Scientist: The surface our binder covers on cyanobacterial ATP synthase subunit delta combines helices, strands and loops. The binder is a helical miniprotein of 66 residues, so any residue numbered above 100 is the target's.

The target sequence is: MMQTTVRGEVVEPYAEALLSLAQTHNLIDQFQQDTQLMVELVASSGELQQFLANPLIKPEAKKNVLRQLTVDKVHGYFLNFLMLLVDRRRINFLSSICEHYRALVRKLRNVALAEVTSAVELNDDQRRAVVEKVKTMTGAADVELVTACDPELIGGVVIKVGSQIFDASLRGQLRRLSVTLAQAT

The starting binder, our current lead, is: SEEEMRLIVQIINATMELFVLLNRYNDHYGELSEEEKREIASRLKDVYEELQYLLRRYEEEKRRNQ

This is the structural model for those sequences.
């Protein structure tokens, strides 16, 4: 309940405003890059996340750090959006807002997000096979893959699309094989 | 170990080959000729046998490294 209210009243409106700004100025792809940069910066630095979330740090100090981190790396309109988030005391939701913007763009472009976990990095043919399966499962026009490694996952892969999990692990594929061969006879 | 990792890669490759073959067979069944269905079934059997061999090799190698 509380998480849904915060998302509906804070994260979604700011992400929608960012998309509207991007559409007005033909910056959808530029803001894709800018939002990805910010998510990566915050994810890679717990110190930055704590700094931005600290209500005792003055807004101008937060703005100066953000300007320094983004100099010559983001569009000026995106930088202005960051400054607005600081002024509205919403900068602690930066990563959530950026992720939601990216989700809105995927929805606009009919792109599925697939999270693929395997014990070792997949080769290009294997990645294409995952993309084709996700297209069949979702009807999406295109697929964005996010890959992760889990050495404890011995065989195959686990594919997550939204709330759905397709178990392409070794055990899962052997079960599919048994059913397929039984039906073919 | 290095041999364990080689076997894991081979197991993943074989499992992904099953994934591709099963997707073709189940998702595109009505589009497949009878010859294509037989070829896929034959390849499925071969890959299954390869996986059983690789799993035995992996278990043997894991015991050696304990």
């Amino acid at each position: 309940m509380m998480q849904t209210t915060v998302r509906g009243e804070v994260v979604e409106p700011y992400a929608e405003a960012l998309l509207s700004l991007a559409q007005t100025h033909n910056l959808i792809d530029q803001f894709q890059q800018d939002t990805q940069l910010m998510v990566e910066l915050v994810a890679s630095s717990g110190e930055l996340q704590q700094f931005l979330a600290n209500p005792l740090i003055k807004p101008e100090a937060k703005k100066n750090v953000l300007r320094q981190l983004t100099v010559d790396k983001v569009h000026g309109y995106f930088l202005n959006f960051l400054m607005l988030l600081v002024d509205r005391r919403r900068i602690n939701f930066l990563s959530s807002i950026c992720e939601h913007y990216r989700a809105l763009v995927r929805k606009l472009r009919n792109v599925a997000l697939a999270e693929v976990t395997s014990a070792v990095e997949l080769n290009d043919d294997q990645r294409r096979a995952v993309v084709e399966k996700v297209k069949t499962m979702t009807g999406a026009a295109d697929v964005e893959l996010v890959t992760a490694c889990d050495p404890e996952l011995i065989g195959g892969v686990v594919i997550k699309v939204g709330s759905q999990i397709f178990d392409a692990s070794l055990r899962g594929q052997l079960r599919r094989l048994s059913v397929t061969l039984a039906q073919a006879t | 170990s290095e041999e364990e990792m080689r076997l894991i890669v081979q197991i993943i490759n074989a499992t992904m080959e099953l994934f591709v073959l099963l997707n073709r067979y189940n998702d595109h069944y009505g589009e497949l000729s009878e010859e294509e269905k037989r070829e896929i079934a034959s390849r499925l059997k071969d890959v299954y046998e390869e996986l059983q061999y690789l799993l035995r090799r992996y278990e043997e190698e894991k015991r050696r490294n304990q």

Colleague: The binder's first helix lies across that surface, with its second alongside a leucine-rich target helix. All structures and binding effects here are computed rather than measured, and may be mistaken.

Scientist: What would you expect the first step, L51M, to do to binding?

Colleague: Probably nothing. On the second helix, leucine and methionine both rest against target L170, so either hydrophobic side chain seems adequate. L51 stays.

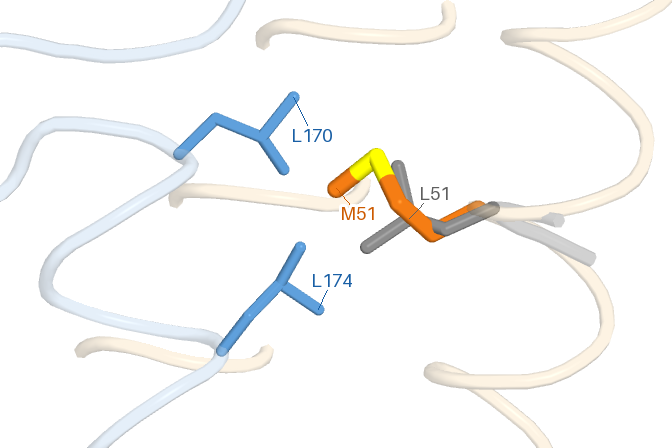
L51M beside target L170 and L174, with the old side chain gray, the new one orange and target residues blue. Only one of the repeated predictions is pictured each time, with dashes for its possible hydrogen bonds; only those that persist from model to model count as bonds in the text.

Scientist: How does L18I/N23D affect the bound state?

Colleague: It is predicted to be destabilised, with no reliable placement. In the current lead's first helix, L18 touches target Q173, while N23 meets K133 and hydrogen-bonds to R176. Altered branching or charge could disturb that fit, but their effects can't be separated. Neither is kept.

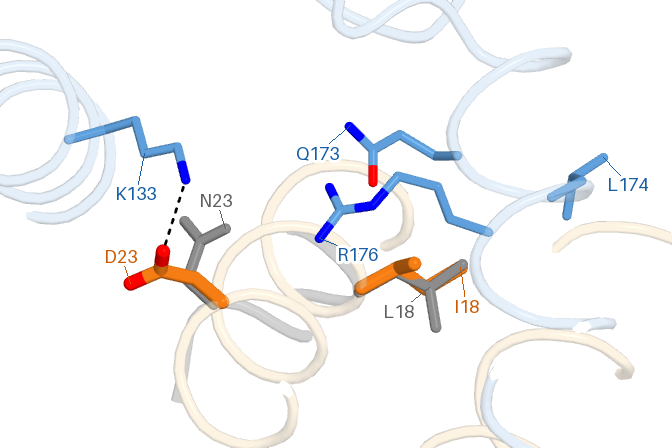
L18I/N23D with target K133, Q173, L174 and R176.

Scientist: Would M16Q/N26R help the binder engage?

Colleague: No, it should hinder engagement greatly, so both are dropped. M16 lies against target Q126 and V157, and N26 hydrogen-bonds to T180. The variant's position is uncertain; added polarity at 16 or bulk and charge at 26 might be responsible.

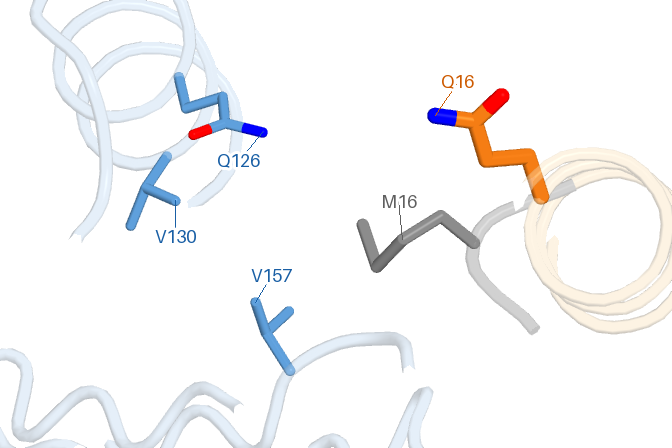
M16Q with target Q126, V130 and V157.

Scientist: How does Y48N compare with the current lead?

Colleague: It probably matches it. The second-helix tyrosine touches target L174 and L177, whereas asparagine reaches only L177, suggesting the ring is dispensable. The current lead is unchanged.

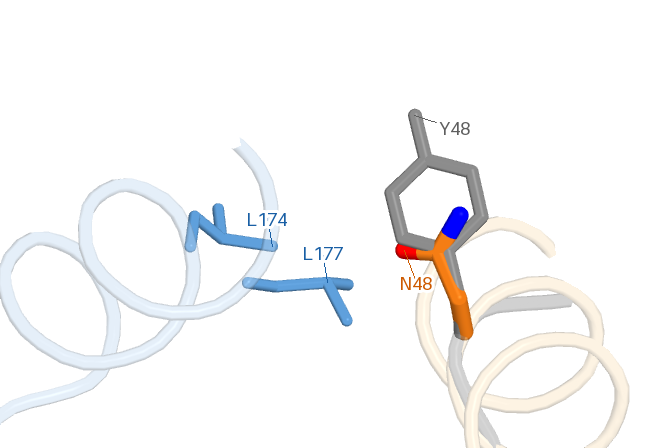
Y48N with target L174 and L177.

Scientist: True or false: F19K/L22V weakens binding.

Colleague: True, it is predicted to become far weaker, without a dependable pose. F19 nestles among target residues including V130, I159 and F166; L22 meets R176, L177 and T180. Burying a charge and shortening the leucine could both be costly. Neither carries forward.

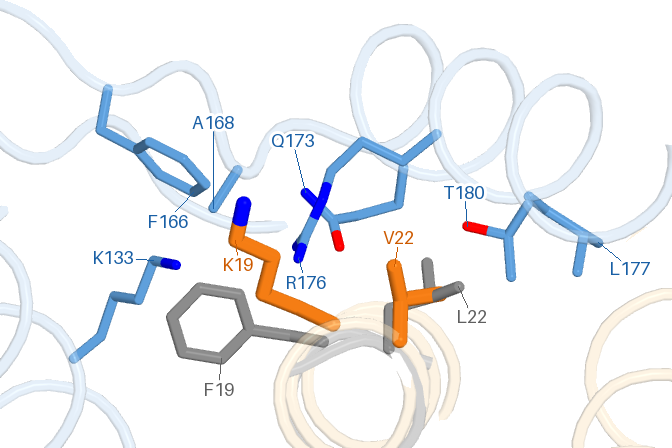
F19K/L22V laid onto the earlier pose, near target K133, F166, R176 and L177.

Scientist: Tighter or looser after A41I?

Colleague: Tighter, by prediction. Alanine makes no lasting contact from the second helix, while isoleucine reaches target L181 and A184. That extra hydrophobic packing apparently outweighs F19 losing touch with target I159. A41I joins the current lead.

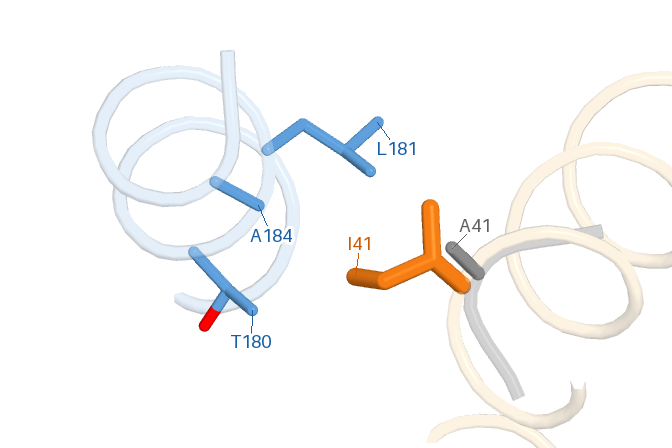
A41I with target T180, L181 and A184.

Scientist: What should N26F do to binding strength?

Colleague: Probably weaken it. Phenylalanine still touches target T180 but cannot make asparagine's hydrogen bond, which may explain the loss. Elsewhere, F19 regains target I159 and I12 loses G155. N26 stays.

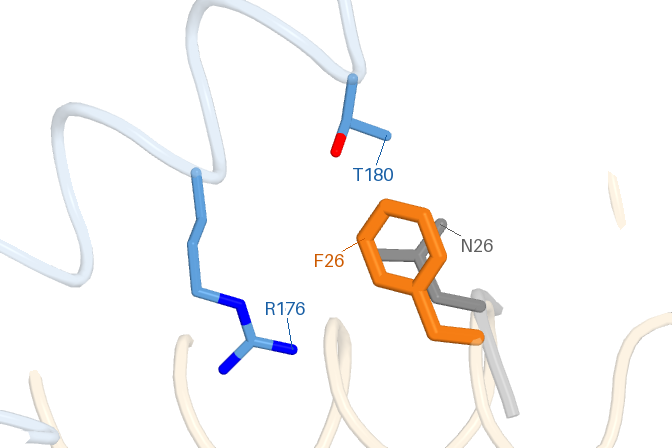
N26F with target R176 and T180.

Scientist: How would you characterise the bound state after D27N?

Colleague: Strongly destabilised in the prediction, with no trustworthy arrangement. D27, late in the first helix, forms a salt bridge with target K133. Asparagine is similar in size but neutral, so the charge probably matters. D27 stays.

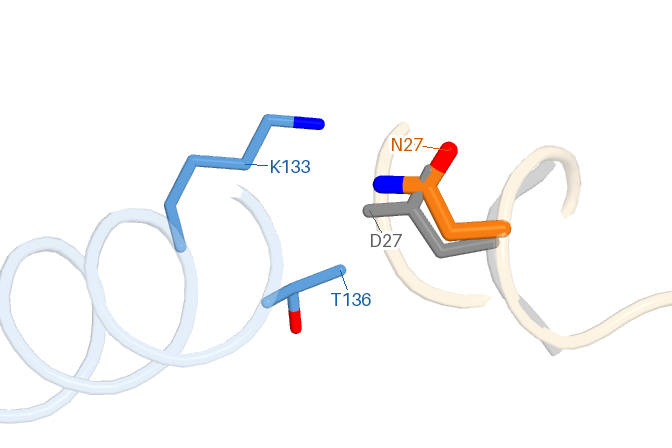
D27N laid onto the earlier pose, near target K133 and T136.

Scientist: Would you expect N13Q/I41Y to help?

Colleague: No, it should badly hinder engagement, and the pose becomes uncertain. N13 hydrogen-bonds to target Q126, and I41 sits against L181 and A184. Either larger replacement might fit poorly, so the blame is unresolved. Both are set aside.

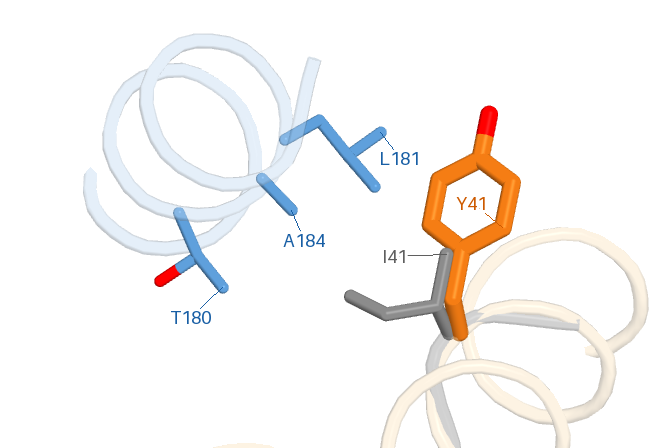
I41Y laid onto the earlier pose, near target T180, L181 and A184.

Scientist: Weigh the next step, Q52M, against the current lead.

Colleague: They are probably level. Glutamine has no consistent contact from the second helix; methionine reaches target L174, and D27 picks up T136. The contacts don't explain why no benefit follows. Q52 stays.

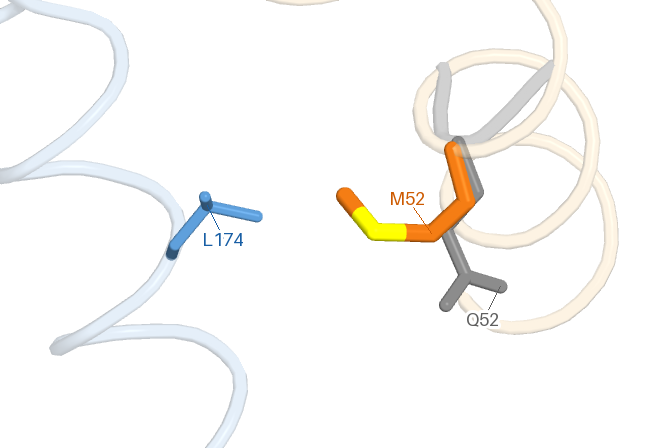
Q52M with target L174.

Scientist: True or false: F19P/D27W makes a weaker binder.

Colleague: True, far weaker is the prediction, with no clear docking position. The mutations remove the ring lying against target A129 and A168, and the salt bridge to K133. Proline may also distort the first helix. Neither is kept.

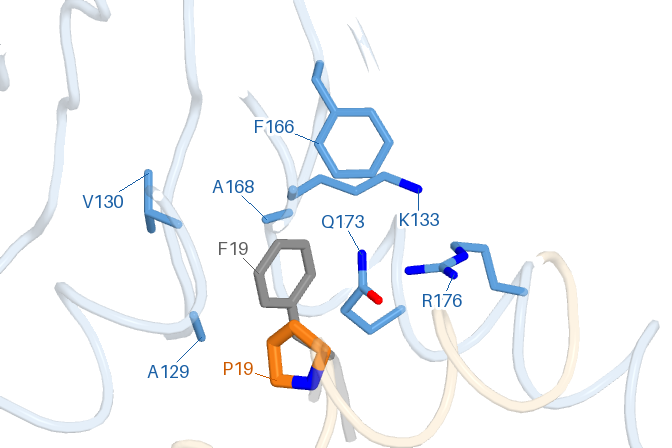
F19P laid onto the earlier pose, near target A129, V130, F166 and A168.

Scientist: Tighter or looser with I8R/Y48N?

Colleague: Much tighter, as modelled, and both enter the current lead. I8 only grazes target A119 and I154, whereas arginine hydrogen-bonds to the loop backbone at P151 and L153. N48 again keeps L177 and loses L174. Since Y48N alone changed little earlier, arginine probably supplies the gain, its long side chain suiting exposed backbone carbonyls. Other contacts shift too, including loss of N13's bond to target Q126.

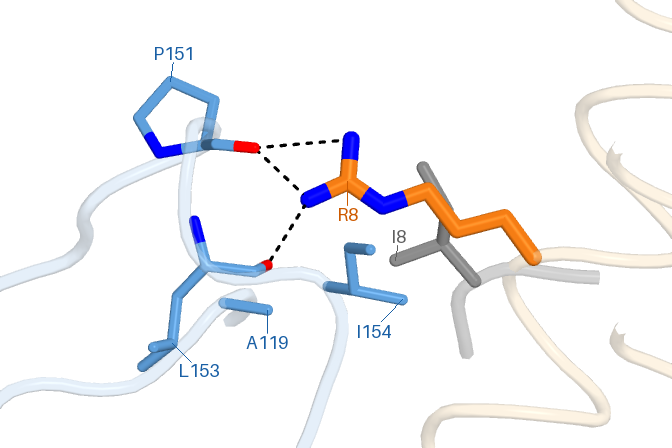
I8R with target A119, P151, L153 and I154.

Scientist: What do you expect from L22E?

Colleague: Probably weaker binding. Glutamate keeps target R176 and L177, even hydrogen-bonding to the latter's backbone, but loses T180. Binder N23 also loses its bond to R176, and L18 its contact with Q173. Hydrophobic leucine seems to fit better despite the nearby positive charge, and stays.

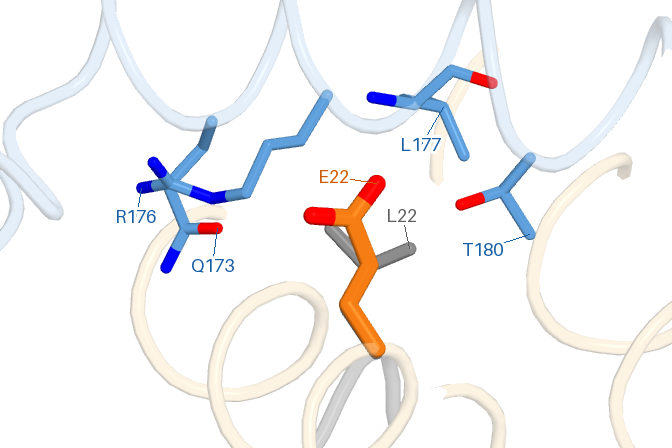
L22E with target Q173, R176, L177 and T180.

Scientist: What happens to the bound state with L18M/L44Y?

Colleague: It is predicted to be greatly destabilised. L18 contacts target Q173 and L177, while methionine merely brushes Q173; position 44 touches L177 either way. Despite gains elsewhere, R8 loses its bond to L153, and T15 loses G156 and Q173. The pair may shift how the first helix sits, and is dropped.

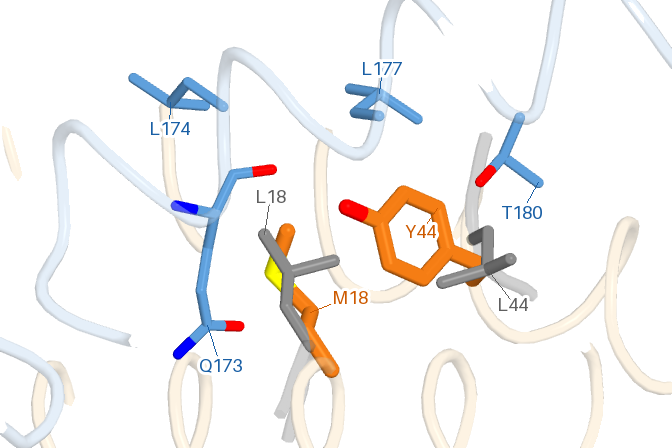
L18M/L44Y with target Q173, L174, L177 and T180.

Scientist: Should N26D help engagement?

Colleague: No, predicted engagement is about the same. Aspartate exchanges the hydrogen bond to target T180 for a salt bridge with R176, apparently an even trade between polar partners. N26 stays.

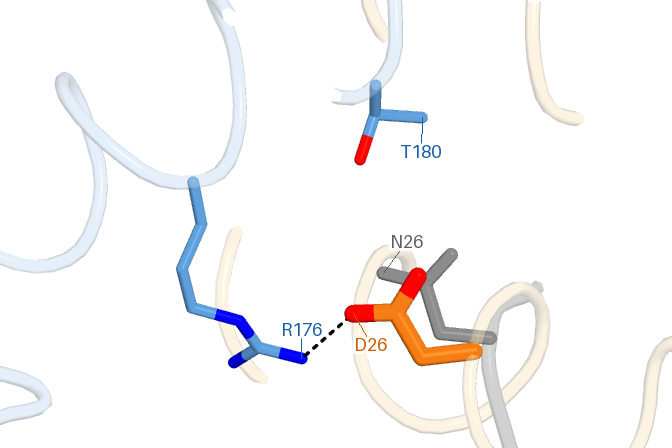
N26D with target R176 and T180.

Scientist: How does I12H fare against the current lead?

Colleague: It probably outperforms it. Isoleucine rests against target A119 and V120. Histidine touches V120 and G156 and hydrogen-bonds to Q126 and the G156 backbone, so its ring seems to suit this partly polar spot. Nearby, I11 gains target I154 and N13 recovers Q126. I12H is kept.

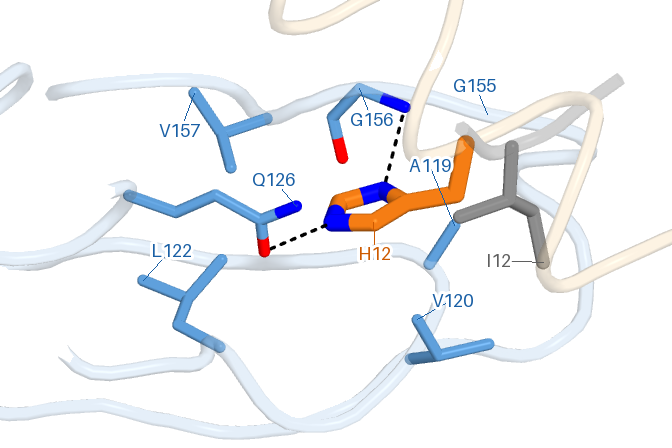
I12H with target A119, V120, Q126 and G156.

Scientist: True or false: L55F weakens binding.

Colleague: False; predicted binding barely shifts. Both side chains meet target L170 from the second helix, and the ring finds no new partner. L55 stays.

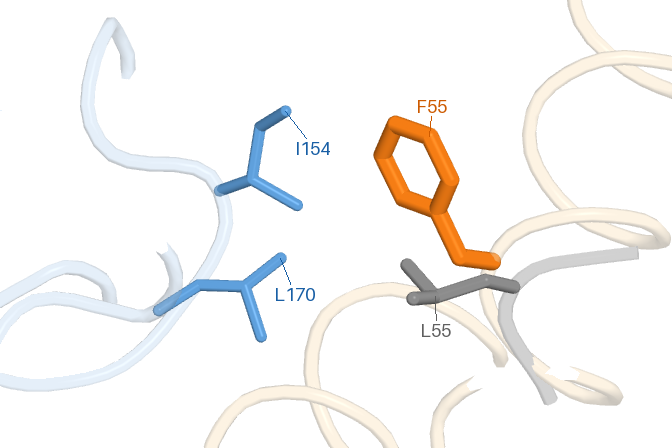
L55F with target I154 and L170.

Scientist: Which design comes out best overall?

Colleague: The one carrying I8R/I12H/A41I/Y48N, which is predicted to bind far better than the start and has a confidently modelled interface.

Its sequence is: SEEEMRLRVQIHNATMELFVLLNRYNDHYGELSEEEKREIISRLKDVNEELQYLLRRYEEEKRRNQ

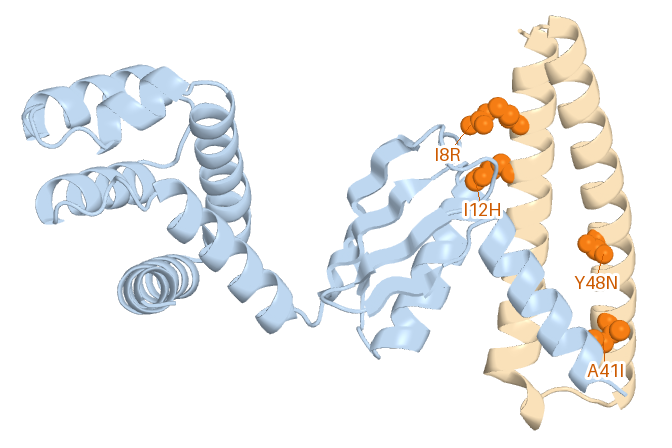
The final complex, with the target pale blue, the binder pale orange and side chains that differ from the start as orange spheres.

Scientist: So what does this target want from a binder?

Colleague: The predictions favor a hydrophobic centre with well-placed polar groups around it. On the binder's first helix, M16, L18, F19 and L22 supply the packing, with F19 against target V130, I159 and F166. Only L22 is varied alone, so the individual needs of the others are less certain.

Around them, the predictions favor arginine at 8 for the target's loop backbone, histidine at 12 for Q126 and G156, a negative charge at 27 for K133, and a small polar side chain at 26. On the second helix, isoleucine at 41 extends the packing to target L181 and A184, while 48, 51, 52 and 55 tolerate the replacements tried.

They argue against neutralising D27, putting glutamate at 22 or placing phenylalanine at 26. From paired mutations, and so more tentatively, they also discourage lysine or proline at 19, replacing M16 or L18, and tyrosine at 41 or 44.